Biochemist: The target is ribosome hibernation promoting factor from the Bacteroidota/Chlorobiota group.

Target sequence: MNIYITARHFKAHETLRAYAFDSLNKMEKYYDGILSADLILSFEKSRNSIKAAELVVKVQGSVLKALEKTDDYIKSIDAAVIKVERQLEKYKSKHEQKDKKVIRKTREKI

Starting binder: SREEIVEAFRRLFERLVPRMSRSEVSAVLSILHDMYSEAEAAGDEERKELALEIFRALLDVASQ

Predicted structure:
Amino acid sequence: MNIYITARHFKAHETLRAYAFDSLNKMEKYYDGILSADLILSFEKSRNSIKAAELVVKVQGSVLKALEKTDDYIKSIDAAVIKVERQLEKYKSKHEQKDKKVIRKTREKI
Amino acid sequence: SREEIVEAFRRLFERLVPRMSRSEVSAVLSILHDMYSEAEAAGDEERKELALEIFRALLDVASQ
């Protein structure tokens, strides 16, 4: 399992790390073919403590990305996950169609 | 309340998702994504958070 969570320039509390891991783990369990999931948590000091989550998910032949900035890491993670999920659905739809065609043709010839 | 709405959807998903095809689950995920995107564009933070919580509930159930 290749899930990586990085907090830049701050120490993420254990509950935040657990939430992030659980979110990525559930996504990986639902979507076969995820090679890795990297989540980078960061912040902008200049005002309002903008909290960013960048999610990079690698699949065969593609890299799927989202960067979300809100006032709360939980919200930013959830927003990043739903946006990558949309990309995963499009990716799986394309590959699912191809795999079904190949499998059906092979089985029919046998 | 929002909590009650999310819990109602979670219970519904727990009953239906095991009997749904992957395509049917994908259709529900797409609807939730559209709900989130529309709320984001409208600046409706409450509806945005509702969509995220319902999405999380579906993912929890579907990943079991």
């Amino acid at each position: 399992m290749n899930i990586y969570i990085t907090a830049r320039h701050f120490k993420a509390h254990e509950t935040l790390r657990a939430y992030a891991f659980d979110s990525l783990n559930k996504m990986e369990k639902y979507y076969d073919g995820i090679l890795s999931a990297d989540l980078i948590l960061s912040f902008e000091k200049s005002r309002n403590s903008i909290k960013a989550a960048e999610l990079v998910v690698k699949v065969q032949g593609s890299v799927l990305k989202a960067l979300e900035k809100t006032d709360d890491y939980i919200k930013s993670i959830d927003a990043a996950v739903i946006k990558v999920e949309r990309q995963l659905e499009k990716y799986k739809s394309k590959h699912e169609q191809k795999d079904k065609k190949v499998i059906r043709k092979t089985r029919e010839k046998i | 309340s929002r909590e009650e709405i999310v819990e109602a959807f979670r219970r519904l998903f727990e009953r239906l998702v095991p009997r749904m095809s992957r395509s049917e689950v994908s259709a529900v995920l797409s609807i939730l994504h559209d709900m989130y995107s529309e709320a984001e564009a409208a600046g409706d933070e409450e509806r945005k958070e509702l969509a995220l919580e319902i999405f999380r509930a579906l993912l929890d159930v579907a990943s079991q």

Structural biologist: Every structure and binding outcome here comes from computation, not measurement.

Biochemist: What does Glu40Lys/Glu45Thr do to the starting binder?

Structural biologist: It is predicted to be very damaging. Binder Glu40 and Glu45 form salt bridges with target Lys83 and Lys75, and the variant has no reliable placement. Lysine might suit nearby target Glu68, but removing both acids and facing Lys83 with a like charge probably costs more.

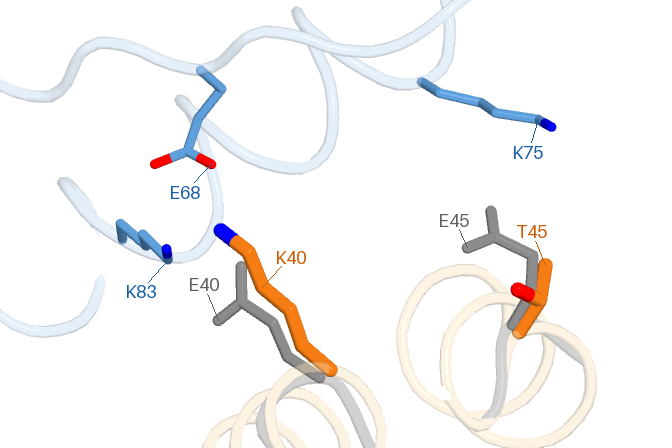
Glu40Lys/Glu45Thr on the parent's pose near target Glu68, Lys75 and Lys83, with old side chains gray, new ones orange and target residues blue. Throughout, dashed lines are the polar contacts of just the one model drawn; the text counts only contacts that most of the models share.

Biochemist: And Glu45Phe/Arg56Gln?

Structural biologist: Predicted affinity is far lower. Binder Arg56 hydrogen-bonds to target Tyr19 and Ser23 and pairs with Asp22 and Asp78. Neutral glutamine only grazes target Ala18 in a different pose, while Phe45 gives up the Lys75 bridge and finds no lasting partner.

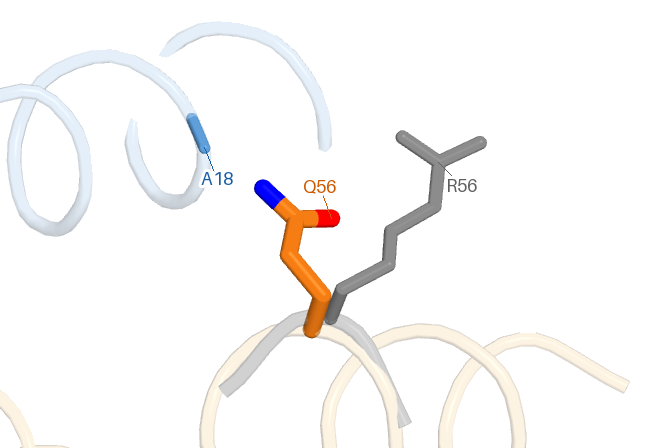
Arg56Gln near target Ala18, with the old binder laid onto the new pose.

Biochemist: What about Phe55Thr/Asp60Tyr?

Structural biologist: The modelled interaction gets much weaker, with no dependable pose. Binder Phe55 rests against target Val81, Ile82 and Glu85, and Asp60 pairs with target Lys26. Threonine is probably too small to cover that patch, and tyrosine lacks the charge.

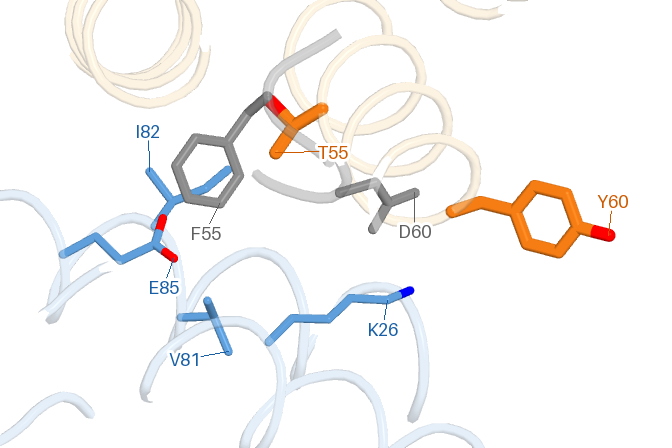
Phe55Thr/Asp60Tyr with target Lys26, Val81, Ile82 and Glu85.

Biochemist: How does Glu40Asp/Arg56Trp fare?

Structural biologist: It is predicted to diminish binding sharply, and the docking is uncertain. Tryptophan cannot replace the binder arginine's salt bridges, and the shorter Asp40 may struggle to reach target Lys83.

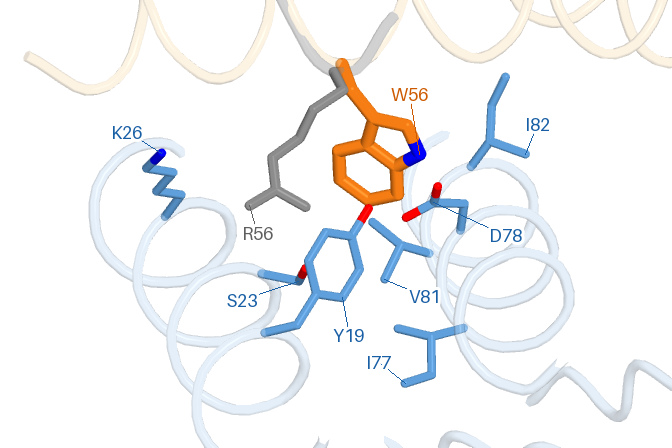
Arg56Trp on the parent's pose, near target Tyr19, Ser23 and Asp78.

Biochemist: What happens with His33Phe/Ala62Leu?

Structural biologist: This is predicted to be advantageous, and it becomes the parent. Binder His33 lies against target Ile82 and Arg86, whereas Phe33 meets Lys83 and Arg86, whose long aliphatic stems can suit a nonpolar ring. Leu62 keeps alanine's contact with target Tyr30 using a larger side chain. Either could help, despite binder Asp34 losing its Arg86 bridge and Leu59 leaving Tyr30.

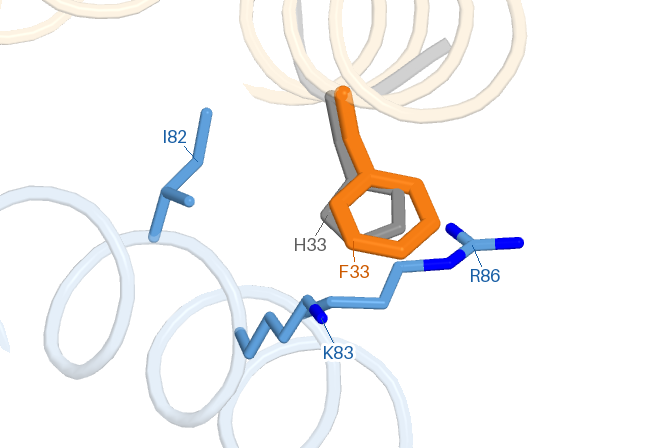
His33Phe beside target Ile82, Lys83 and Arg86.

Biochemist: On that parent, what does Phe33Tyr/Tyr36Leu give?

Structural biologist: Far lower predicted affinity, and no trustworthy arrangement. The parent's two rings cover target Ile82, Lys83 and Arg86. Adding a hydroxyl to one and replacing the other with leucine may spoil that fit.

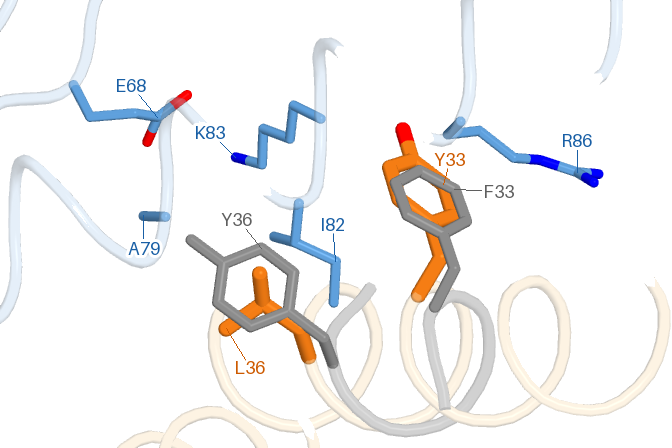
Phe33Tyr/Tyr36Leu with target Ile82, Lys83 and Arg86.

Biochemist: And Glu49Asp/Leu52Ser/Leu59Arg?

Structural biologist: The modelled interaction gets stronger, so all three carry forward. The mutated positions don't explain it: Asp49 loses glutamate's bridge to target Lys75, Ser52 only skims the Asp78 and Ile82 that leucine covered, and Arg59 meets Lys26 as leucine did. The binder shifts, however, and its Phe33 trades target Lys83 for Ile82, Glu85 and Glu89. That reseating may be the benefit.

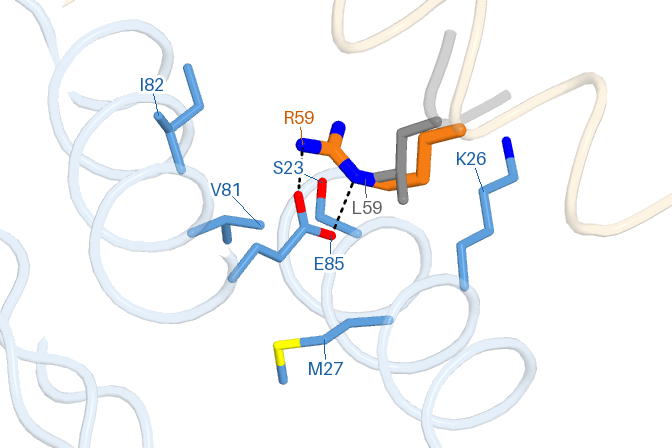
Leu59Arg with target residues including Lys26, Met27 and Glu85.

Biochemist: What does the round with Leu29Glu/Asp49Leu show?

Structural biologist: It is predicted to be highly damaging. Binder Leu29 sits against target Glu89, so glutamate brings like charges together, although it hydrogen-bonds to target Tyr30. Leu49 lies along target Lys75 but offers no countercharge. The pose moves, breaking hydrogen bonds from binder Ser26 to Glu89 and Ser37 to Arg86.

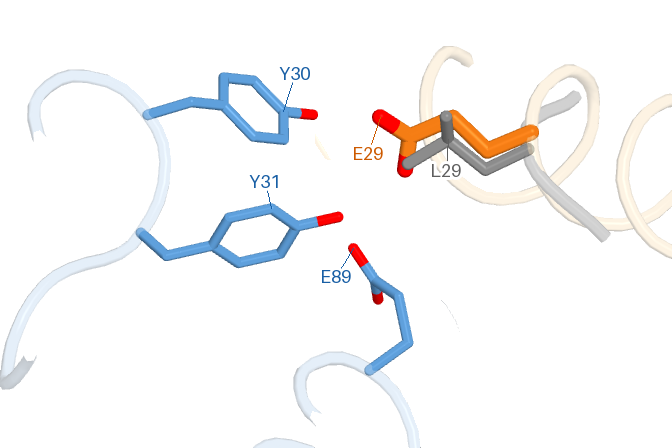
Leu29Glu near target Tyr30, Tyr31 and Glu89.

Biochemist: How about Phe33Tyr/Arg59Asn?

Structural biologist: Predicted affinity is much lower, which the contacts don't readily explain. Binder Tyr33 keeps the ring's partners and adds a hydrogen bond to the backbone of target Glu85. Asn59 also bonds to Glu85, though it gives up arginine's contact with target Lys26.

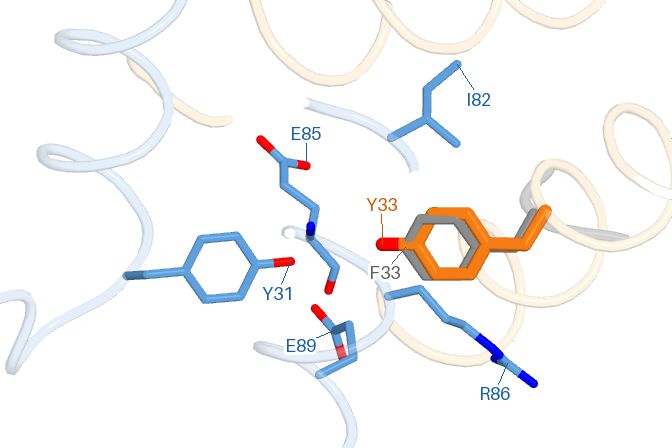
Phe33Tyr with target Ile82, Glu85, Arg86 and Glu89.

Biochemist: And Arg22Lys/Phe33Tyr?

Structural biologist: The modelled interaction gets weaker. Binder Arg22 leans on target Tyr30, while lysine, lacking the flat guanidinium group, merely brushes target Lys92. Tyr33 retains target Ile82 and Arg86 but loses Glu85 and Glu89, so either mutation could be responsible.

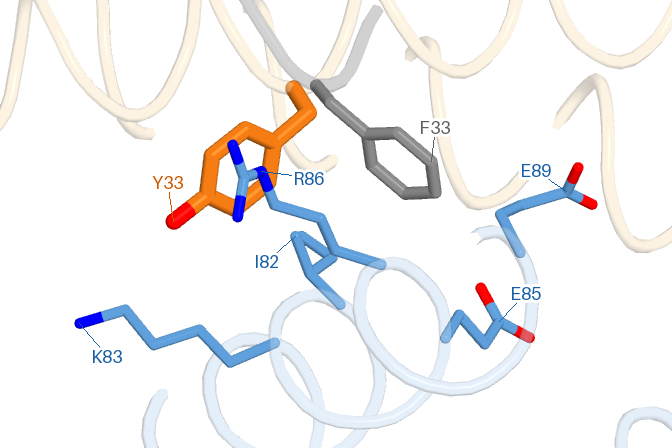
Phe33Tyr beside target Ile82, Lys83, Glu85, Arg86 and Glu89.

Biochemist: What comes of Ser26Asn/Ser52Ile/Arg59Tyr?

Structural biologist: The combination is predicted to diminish binding greatly, leaving no credible pose. Binder Ser26 hydrogen-bonds to target Glu89 and Lys92, Ser52 sits near Asp78 and Ile82, and Arg59 lies along Lys26. All three side chains become bulkier, so crowding is plausible.

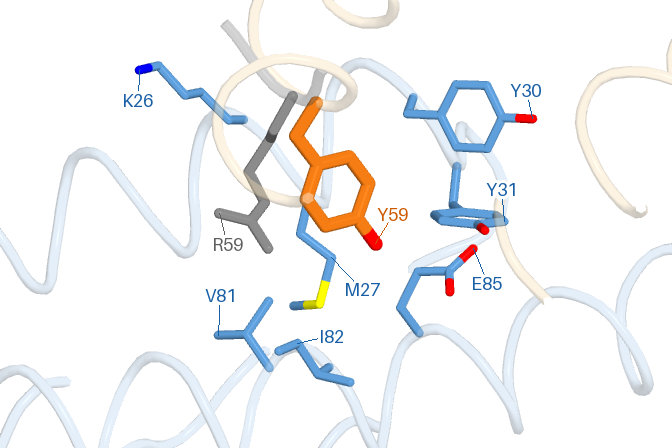
Arg59Tyr among target Lys26, Met27, Tyr30 and Glu85.

Biochemist: What about Ser37Asp/Ser52Ala?

Structural biologist: This is predicted to boost binding and becomes the parent. Binder Asp37 turns serine's hydrogen bond with target Arg86 into a salt bridge, a natural match for that positive side chain. Ala52 stays in light contact with target Asp78 and Ile82. As the pose adjusts, the binder's Phe33 gains a backbone hydrogen bond to Arg86, Tyr36 reaches Lys83 and Phe55 reaches Val81, although Arg56 releases Asp78.

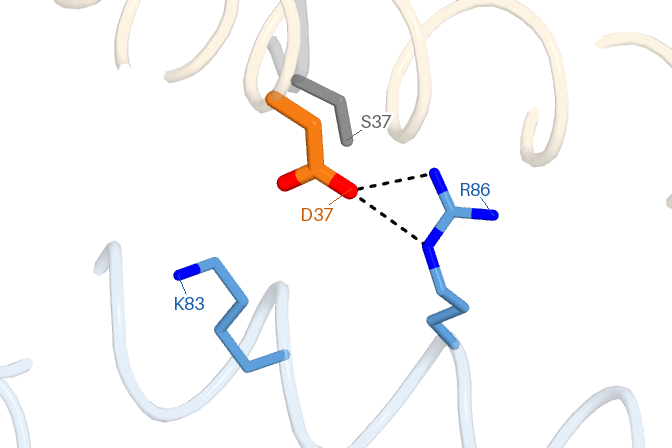
Ser37Asp with target Lys83 and Arg86.

Biochemist: How does that parent take Phe33Tyr/Asp37Trp?

Structural biologist: Its modelled interaction gets far weaker. Binder Trp37 lies against target Lys83 and forfeits the Arg86 salt bridge. Tyr33 hydrogen-bonds to target Tyr31 but loses Glu89 and the backbone bond to Arg86. Tyrosine here has accompanied a loss each time, though never as a lone mutation.

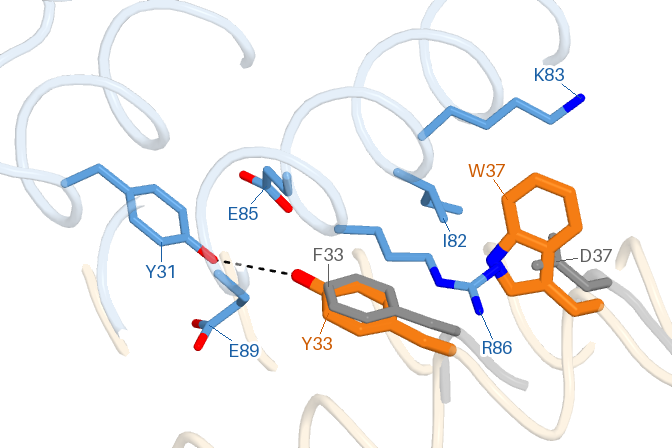
Phe33Tyr/Asp37Trp near target Tyr31, Lys83, Arg86 and Glu89.

Biochemist: And Ala8Ile/Ala52Gly?

Structural biologist: Predicted affinity is lower. Binder position 8, in the first helix, has no consistent target contact with either residue. Gly52 still grazes target Ile82 but no longer Asp78, and binder Arg59 leaves target Tyr30. Glycine may loosen the third helix, or isoleucine may disturb the binder's fold.

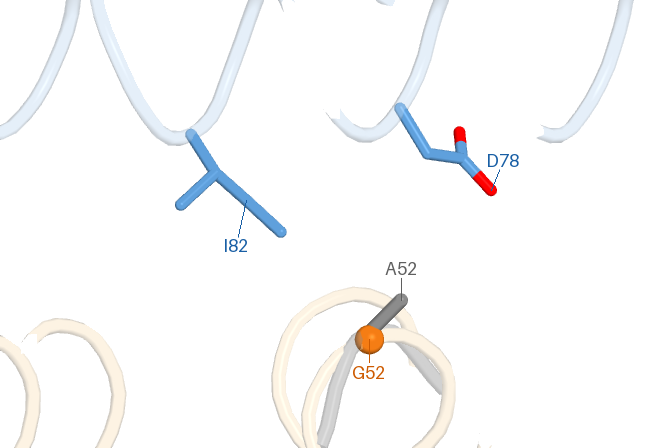
Ala52Gly beside target Asp78 and Ile82.

Biochemist: What does Ser21Met/Leu29Tyr/Ser63Met do?

Structural biologist: It is predicted to be severely damaging. Binder loop position 21 stays off the target. Tyr29 adds target Tyr30 to leucine's Glu89 contact, and Met63 spreads from target Lys26 to Lys29 and Tyr30. The extra bulk may displace the binder: its Phe55 loses Val81 and Glu85, and its Arg56 swaps Asp22 for Asp78.

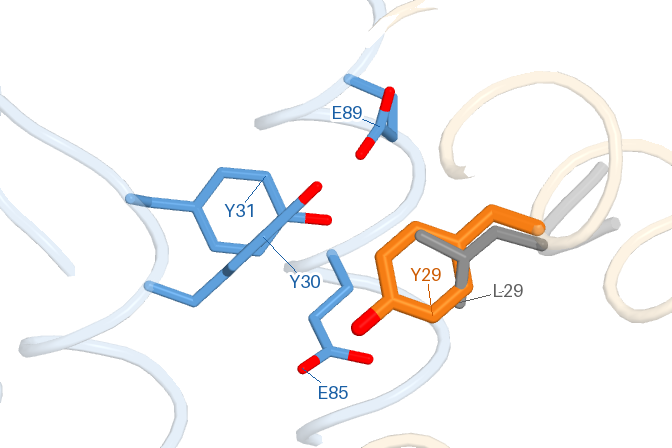
Leu29Tyr with target Tyr30, Tyr31, Glu85 and Glu89.

Biochemist: What about Arg22Asn/Phe55Ala?

Structural biologist: Predicted affinity is far lower. Binder Arg22 rests on target Tyr30 and hydrogen-bonds to its side chain and backbone, whereas asparagine only skims target Lys92 and Glu96. Ala55 loses the ring's hold on target Val81, Ile82 and Glu85. Both replacements seem too short.

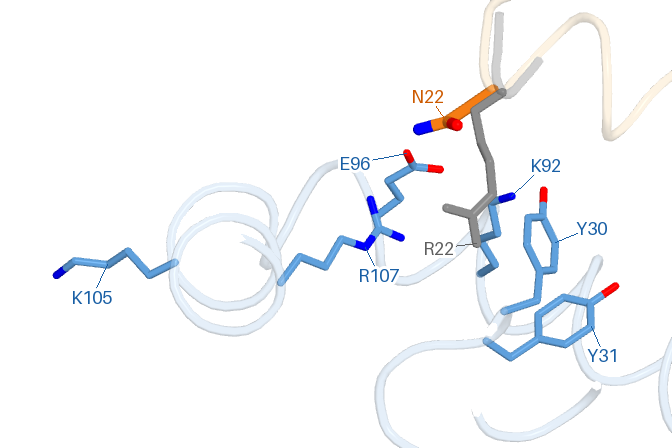
Arg22Asn near target Tyr30, Lys92 and Glu96.

Biochemist: And Phe33Thr/Asp49Asn?

Structural biologist: The modelled interaction gets much weaker. Binder Thr33 reaches target Ile82 and Arg86 but not Glu85 or Glu89. Asp49 pairs with target Lys75 in this parent, and neutral asparagine hardly meets it. Binder Arg56 also loses its bonds to target Asp22 and Ser23.

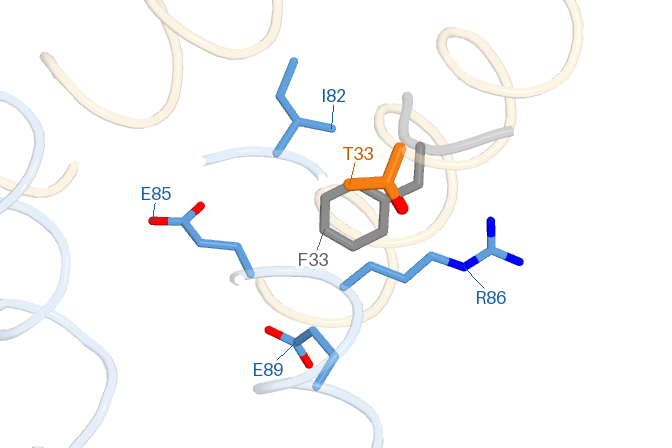
Phe33Thr with target Ile82, Glu85, Arg86 and Glu89.

Biochemist: How does Asp49Glu/Arg59Val/Asp60Ser fare?

Structural biologist: It is predicted to diminish binding. Binder Glu49 preserves the bridge to target Lys75, so the other mutations are likelier causes. Val59 keeps target Lys26 but loses arginine's Tyr30 contact and Glu85 salt bridge, while Ser60 touches Lys26 without aspartate's charge.

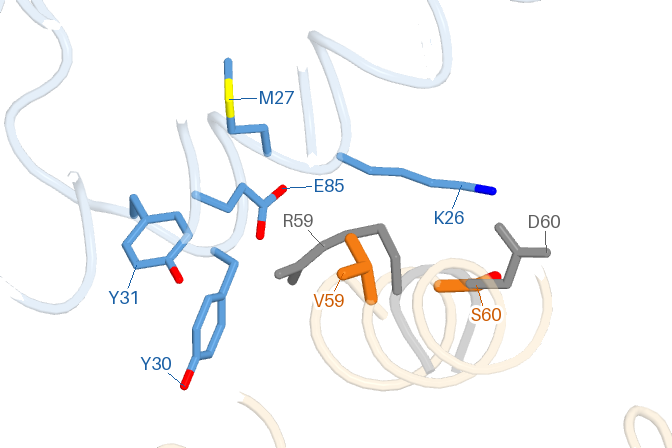
Arg59Val/Asp60Ser near target Lys26, Tyr30 and Glu85.

Biochemist: Which design is best overall?

Structural biologist: The one carrying His33Phe/Ser37Asp/Glu49Asp/Leu52Ala/Leu59Arg/Ala62Leu. Its predicted affinity is far higher than the starting binder's, and its interface is confidently modelled.

Final binder: SREEIVEAFRRLFERLVPRMSRSEVSAVLSILFDMYDEAEAAGDEERKDLAAEIFRALRDVLSQ

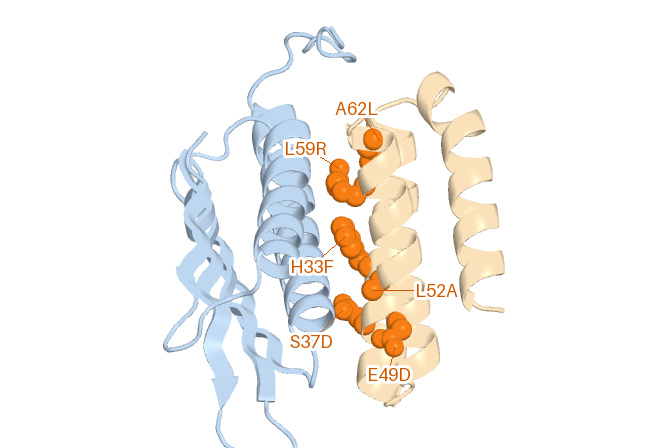
The final complex, with the target pale blue, the binder pale orange and side chains that differ from the start as orange spheres.

Biochemist: So what does this target want from a binder?

Structural biologist: With the caveat that no mutation appears alone, the predictions favor an aromatic center on the binder's second and third helices, with Phe33, Tyr36 and Phe55 around target Ile82. Around it they favor matched charges: binder acids at 34 and 37 for target Arg86, at 40 for Lys83, at 45 and 49 for Lys75, and at 60 for Lys26. Binder arginines suit position 22 against target Tyr30, 56 by Asp22 and Ser23, and 59 by Glu85. Small side chains fit at binder 26 and 52, and leucines at 29 and 62.

The predictions disfavor shrinking the rings, replacing those arginines, removing the acids' charge or placing an acid beside target Glu89. Tyrosine at binder 33, glycine at 52 and extra bulk at 29 and 63 also appear only in designs with weaker predicted binding.